# Changes to an antibody Fv modelled against a molybdopterin synthase sulfur carrier subunit

The target was the molybdopterin synthase sulfur carrier subunit from Gammaproteobacteria.

Target sequence (residues unprefixed): MITVLFFAKYRELLGTEQLQLEAESFSSVRDIAQHLSQQGSEWHSIFEQANTMVAVNQKMAKLDSPIQDGDELAFFPPVTGG

Starting Fv (heavy chain H:, light chain L:, each numbered sequentially): VH: QVQLVQSGAEVKKPGSSVKVSCKASGYTSDVLIIHWVRQAPGQGLEWIGYIFSIINHIEYNQKFKDKATITADESTNTAYMELSSLRSEDTAVYYCARLGNKSAYWGQGTLVTVSS VL: DIQMTQSPSTLSASVGDRVTITCSASSSISNLHWYQQKPGKAPKLLIYTVSKLQSGVPARFSGSGSGTEFTLTISSLQPDDFATYYCHQNYALRSTFGQGTKVEVK

Modelled complex:
């Protein structure tokens, strides 16, 4: 299982703080983002934005970052300076 | 390698407050989520709360919501926990920690002693 | 919040014994971690995500379980293993620890 966490305005907008996904269906952050973006217009809008931040196991990550069973993803809005 | 260094031990009188610091160092790619955990003498670990510092998102164990205040200074990679209205039962070692699904890093602990 | 209940609270054992510690969750969880703590030291992660051994942890440690019931096993207890063990869930945003199991010299 892969844990996906949502913080700040994403948590409020989506009405959920977490999801559990089957690890065998996904190999990268991009795969997860594409899957989630298909869940509805709110989901699509978050993952369509170029500045949505992602971390994998509490390290900043990219769309091409690999995903393995037991991984924890966090999606959060862009950081402001300072 | 991630390191968490906490402020030194404190001896406090009942009714006062204390602020414990936790300075994180490591790779710049790390996201700073700091948990606070207490351990009273001879007792087990109790989770107090966490802060996701860069977005200032905070969660508390309901038991500690009126006792602890968690903050962070992103510019110094330092998290803080302030304990208010100290009582003798607040005597404990207080840890900061990074607790993930695949790794954990703990500070050395800060002993807070509350006595008359 | 998810409550974690460990058993036993204290376990007396000899070097070479097989030691089993259990942890029960108040509701089903998919992630559970095991920590070891020695007096005056911070906890150390042993097993993450139910059964995966942390780097540098001896192979005599193992974890198993699913749903609400989880087990830490030490196949042949060594002198370095006398310590207190905690299970920990970080499945929800609010994490919880079990109350601990002290493994002490018989």
């Amino acid at each position: 299982m892969i844990t996906v966490l949502f913080f700040a305005k994403y948590r409020e907008l989506l009405g959920t703080e977490q999801l559990q996904l089957e690890a065998e269906s996904f190999s990268s952050v991009r795969d997860i983002a594409q899957h989630l973006s298909q869940q509805g217009s709110e989901w699509h809008s978050i993952f369509e934005q170029a500045n949505t931040m992602v971390a994998v196991n509490q390290k900043m990550a990219k769309l091409d970052s690999p995903i393995q069973d037991g991984d924890e993803l966090a999606f959060f809005p862009p950081v402001t300076g300072g | 390698q991630v390191q968490l260094v906490q402020s030194g031990a404190e001896v406090k009188k009942p009714g006062s407050s204390v602020k414990v610091s936790c300075k994180a160092s490591g790779y710049t790619s790390d996201v700073l989520i700091i948990h606070w955990v207490r351990q009273a003498p001879g007792q087990g670990l109790e989770w107090i709360g966490y802060i996701f510092s860069i977005i200032n998102h905070i969660e508390y164990n309901q038991k500690f919501k009126d006792k602890a205040t968690i903050t962070a200074d992103e510019s110094t990679n330092t998290a803080y926990m302030e304990l208010s209205s100290l009582r003798s039962e607040d005597t404990a070692v207080y840890y900061c920690a990074r607790l993930g699904n695949k790794s954990a890093y703990w500070g050395q602990g800060t002993l807070v002693t509350v006595s008359s | 919040d998810i409550q974690m209940t460990q058993s036993p609270s204290t376990l007396s054992a000899s070097v070479g014994d097989r030691v089993t510690i259990t942890c029960s969750a108040s509701s089903s969880i998919s992630n559970l971690h095991w920590y070891q703590q020695k007096p005056g030291k911070a906890p150390k992660l042993l097993i993450y995500t139910v059964s995966k051994l942390q780097s540098g942890v001896p192979a005599r440690f193992s974890g198993s379980g699913s749903g609400t019931e989880f087990t830490l096993t030490i196949s042949s207890l060594q002198p370095d293993d006398f310590a207190t063990y905690y299970c920990h869930q970080n499945y929800a945003l609010r994490s919880t620890f079990g109350q601990g199991t002290k493994v002490e010299v018989k």

All structures and binding outcomes below were computed, not measured.

## 1. L:V50T

The CDR-L2 change L:V50T was favored by the calculation and entered the reference, the best design so far. Neither valine nor the similarly shaped, more polar threonine touched the target consistently. Elsewhere, L:S30 replaced L:Y91 against Q20, and L:L93 reached L5, so the benefit may have been indirect.

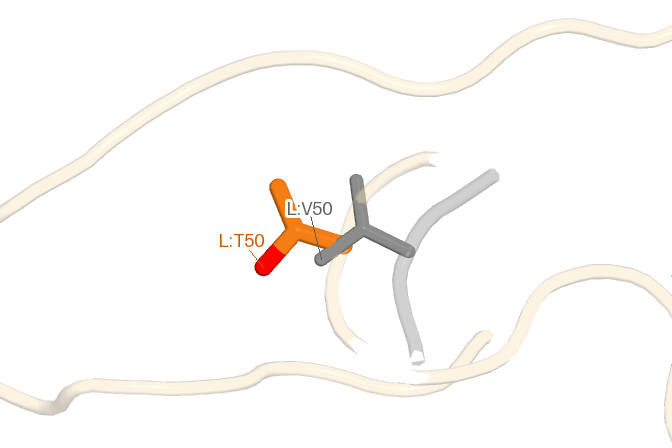
L:V50T, with no target residue near enough to draw; close-ups show old side chains in gray, new ones in orange and target residues in blue. Throughout, dashed lines are the polar contacts of just the one model drawn; some don't hold up in repeat predictions, and the text doesn't count them.

## 2. H:F52Y

H:F52Y, in CDR-H2, left predicted binding about the same and was not kept. Tyrosine preserved the contacts with F7 and F76 and added A74. H:D30 gained a salt bridge to K59, while H:H57 lost its hydrogen bond to R11. Either ring appeared to suit this aromatic patch.

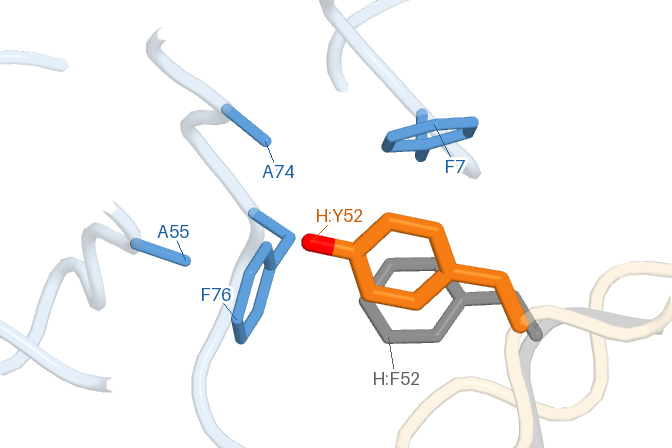
H:F52Y with target residues F7, A55, A74 and F76.

## 3. L:L93F

With L:L93F in CDR-L3, predicted binding was much stronger, and the change joined the reference. Leucine had rested against L5 and F7; phenylalanine retained both and extended to E72. The larger ring probably covered these strand residues more fully. Neighboring L:R94 also gained a salt bridge to E17, although like charges drew together: L:R94 with R11, and H:E59 with E17.

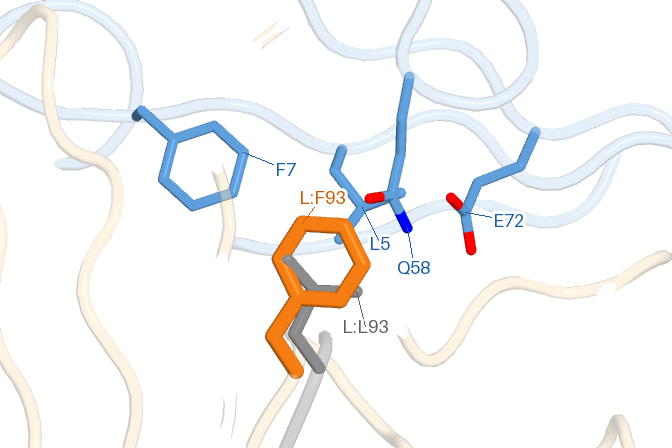
L:L93F with target residues L5, F7, Q58 and E72.

## 4. H:S53P

H:S53P, in CDR-H2, outperformed the reference in silico and was carried forward. Neither residue made a lasting target contact, so contacts did not explain the gain. Proline restricts the backbone and may have steadied the loop presenting H:F52, H:I54 and H:I55.

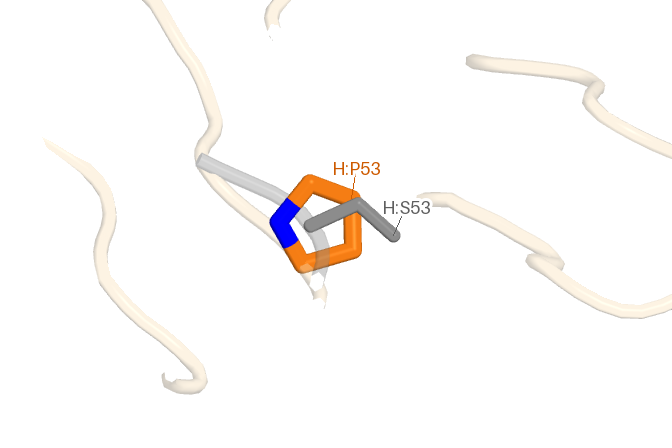
H:S53P, with no target residue near enough to draw.

## 5. H:V31Q

The calculation strongly disfavored H:V31Q in CDR-H1. Valine had lain against Q58, K59 and M60, with a main-chain hydrogen bond to the Q58 backbone. Glutamine kept none of these, and the backbone pairing of H:S29 with M60 also disappeared. A compact, β-branched residue probably helped align CDR-H1 with this target loop.

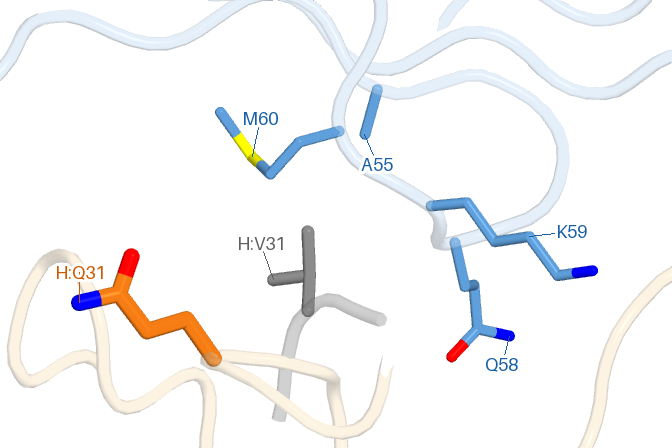
H:V31Q with target residues A55, Q58, K59 and M60.

## 6. H:G100P

Predicted binding was weaker with H:G100P in CDR-H3. Glycine had only grazed Q58 and E72, whereas proline formed a hydrogen bond to Q58 through its backbone. However, H:S29 and H:V31 lost their main-chain bonds to the target, and H:L32 moved against Q58 through M60. The added bulk or rigidity may have disturbed the fit around Q58.

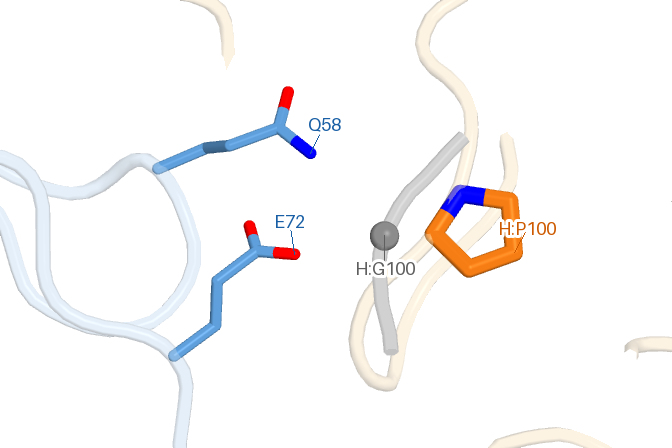
H:G100P with target residues Q58 and E72.

## 7. L:A92L

L:A92L, in CDR-L3, underperformed the reference by a wide margin in silico. Both residues touched E17, but only alanine made a backbone hydrogen bond to Q18. The salt bridge from H:E59 to R11 and the contact of L:F93 with Q58 also vanished, suggesting that leucine was too large for the loop to sit closely.

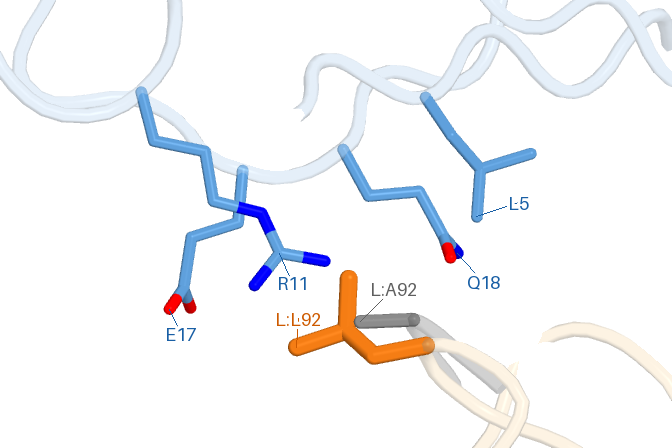
L:A92L with target residues L5, R11, E17 and Q18.

## 8. H:N56Y

The calculation was essentially indifferent to H:N56Y in CDR-H2, and asparagine stayed. Neither side chain engaged the target persistently, so the aromatic ring apparently found no useful partner.

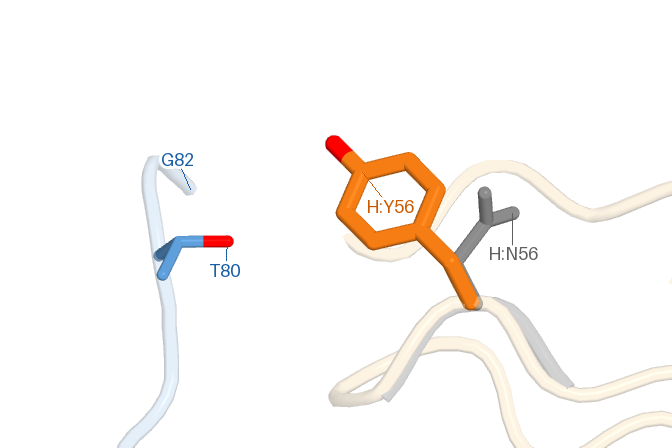
H:N56Y with target residues T80 and G82.

## 9. H:D30Q

H:D30Q, in CDR-H1, was disfavored by the calculation. Both side chains lay against K59, while H:H57 lost contact with F7 in the variant. Removing a negative charge beside the lysine may have cost some attraction, although the reference showed no steady salt bridge there.

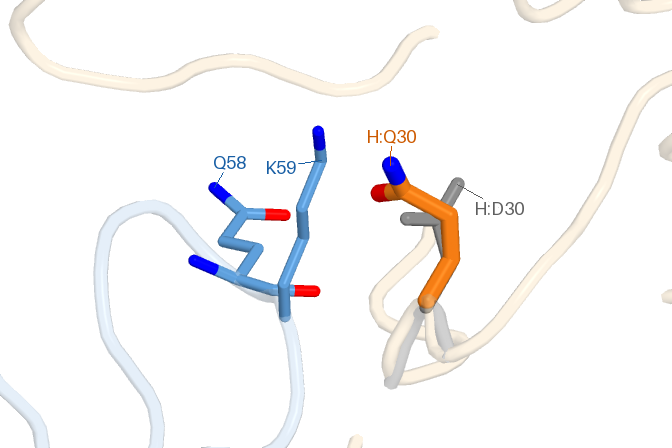
H:D30Q with target residues Q58 and K59.

## 10. H:G100A

H:G100A, in CDR-H3, weakened predicted binding. Alanine pressed against Q58, which glycine had merely brushed. Together with the proline result, this suggested that the position had little room for a side chain or needed the backbone freedom of glycine.

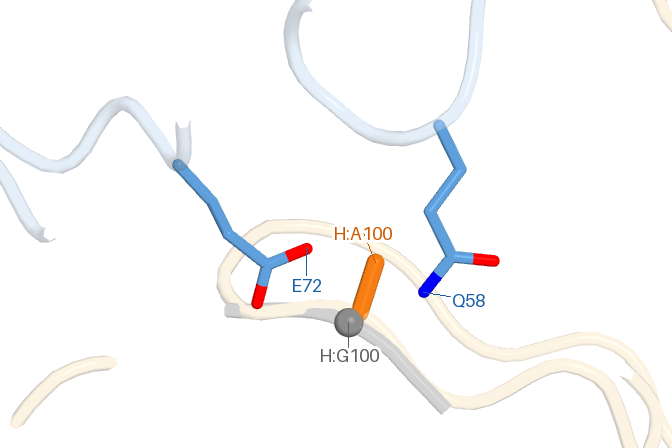
H:G100A with target residues Q58 and E72.

## 11. L:N31T

L:N31T, in CDR-L1, performed on par with the reference in silico and was not adopted. Asparagine had hydrogen-bonded to T3, whereas threonine made only a glancing contact with Q20. The bond to T3 therefore seemed dispensable.

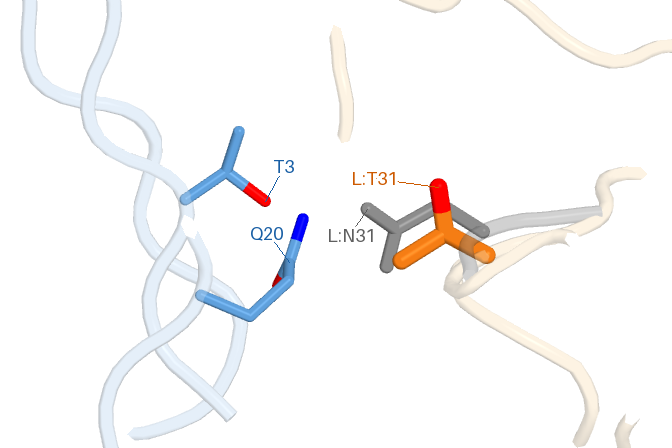
L:N31T with target residues T3 and Q20.

## 12. L:R94Y

Predicted binding became much weaker with L:R94Y in CDR-L3. Arginine had formed a salt bridge to E17 despite lying near the like-charged R11. Tyrosine hydrogen-bonded to both and leaned on E17, and H:Y50 gained contacts with F7 and R11. These additions apparently could not replace the charge pair.

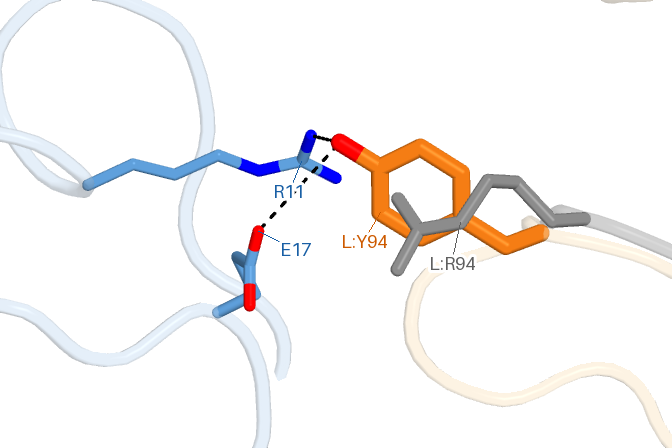
L:R94Y with target residues R11 and E17.

## 13. H:I33S

H:I33S, in CDR-H1, was heavily disfavored by the calculation. Isoleucine had been nestled against Q58; serine instead hydrogen-bonded to it through both backbone and side chain, and L:F93 lost contact with E72. Nonpolar bulk beside Q58 seemed more valuable than extra polar bonds.

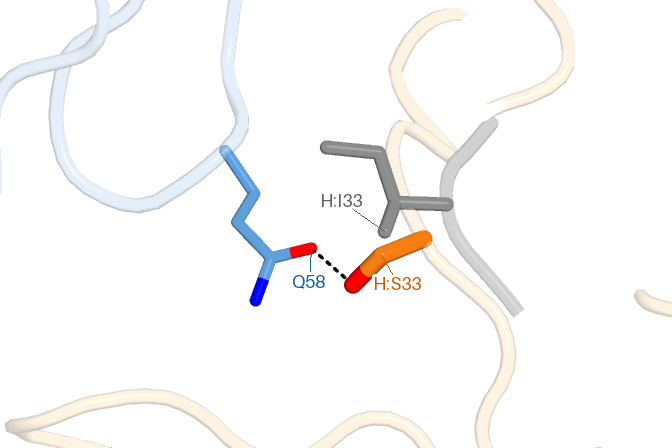
H:I33S with target residue Q58.

## 14. L:R94T

The CDR-L3 change L:R94T markedly underperformed in silico. Threonine relieved the like-charge approach to R11 but lost the E17 salt bridge and held no stable target contact. As with tyrosine, the result pointed to a need for a long, positively charged side chain.

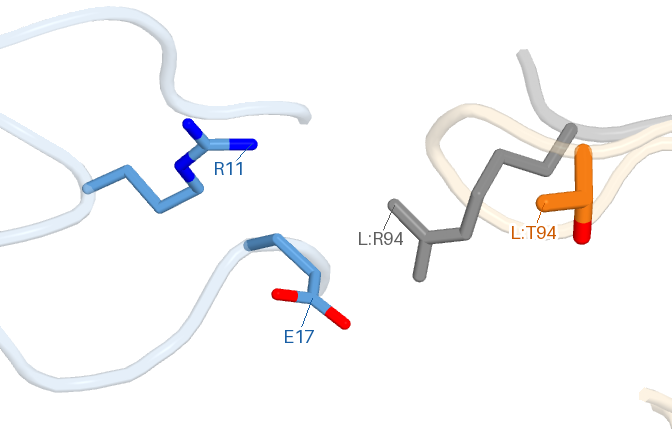
L:R94T with target residues R11 and E17.

## 15. H:I55Y

H:I55Y, in CDR-H2, gave far weaker predicted binding. Isoleucine had contacted F7 and F76. Tyrosine kept F76, reached A8 and P77, and hydrogen-bonded to the P77 backbone, but left F7. H:F52 also lost F76 and H:H57 lost F7, suggesting that the larger ring pushed its neighbors off the aromatic patch.

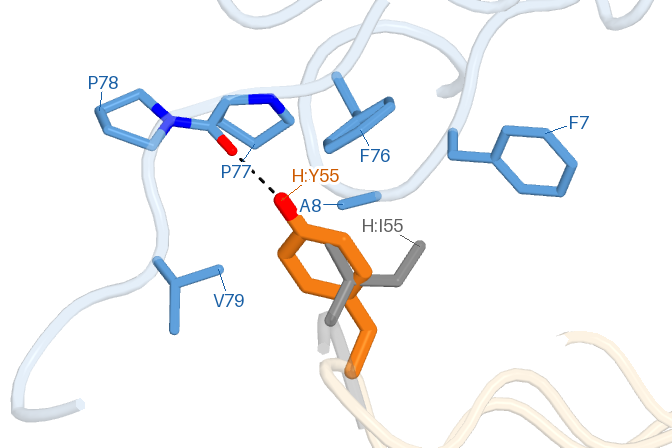
H:I55Y with target residues F7, A8, F76, P77, P78 and V79.

## 16. H:H57Q

Predicted binding was little altered by H:H57Q in CDR-H2, and histidine was retained. Glutamine preserved the F7 contact and exchanged a hydrogen bond to R11 for one to the A8 backbone, apparently an even trade.

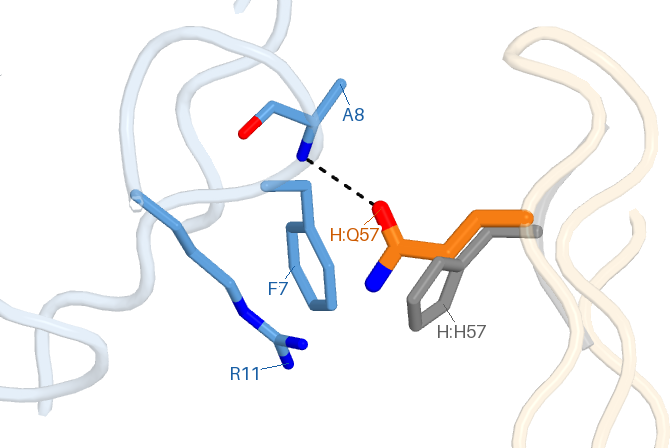
H:H57Q with target residues F7, A8 and R11.

## Best design and target preferences

The best design carried L:V50T, L:L93F and H:S53P. It greatly outperformed the starting Fv in silico, and its interface was predicted with confidence.

Final sequence: VH: QVQLVQSGAEVKKPGSSVKVSCKASGYTSDVLIIHWVRQAPGQGLEWIGYIFPIINHIEYNQKFKDKATITADESTNTAYMELSSLRSEDTAVYYCARLGNKSAYWGQGTLVTVSS VL: DIQMTQSPSTLSASVGDRVTITCSASSSISNLHWYQQKPGKAPKLLIYTTSKLQSGVPARFSGSGSGTEFTLTISSLQPDDFATYYCHQNYAFRSTFGQGTKVEVK

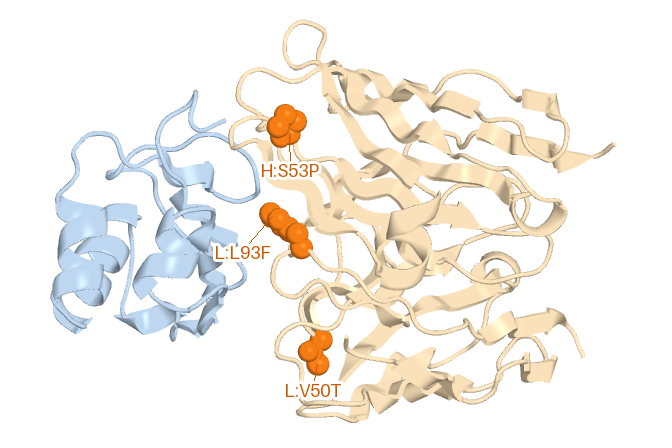
The final complex, with the target in pale blue, the binder in pale orange and side chains differing from the start as orange spheres.

The predictions favored close nonpolar coverage of target L5, F7 and F76: phenylalanine at L:93, either phenylalanine or tyrosine at H:52, and isoleucine rather than tyrosine at H:55. Around target Q58 through M60, they favored backbone pairing with CDR-H1, aliphatic residues at H:31 and H:33, aspartate at H:30 and glycine at H:100. Beside E17 and Q18, they favored arginine at L:94 and a small residue at L:92. Threonine at L:50 and proline at H:53 helped without steady target contact.

Salt bridges from H:E59 to R11, H:K102 to D71 and L:K52 to D69 were present in the final model but were not tested directly. H:56, H:57 and L:31 tolerated the changes tried. The calculations argued against adding bulk at L:92, H:55 or H:100, and against trading a snug nonpolar contact or the E17 salt bridge for additional hydrogen bonds.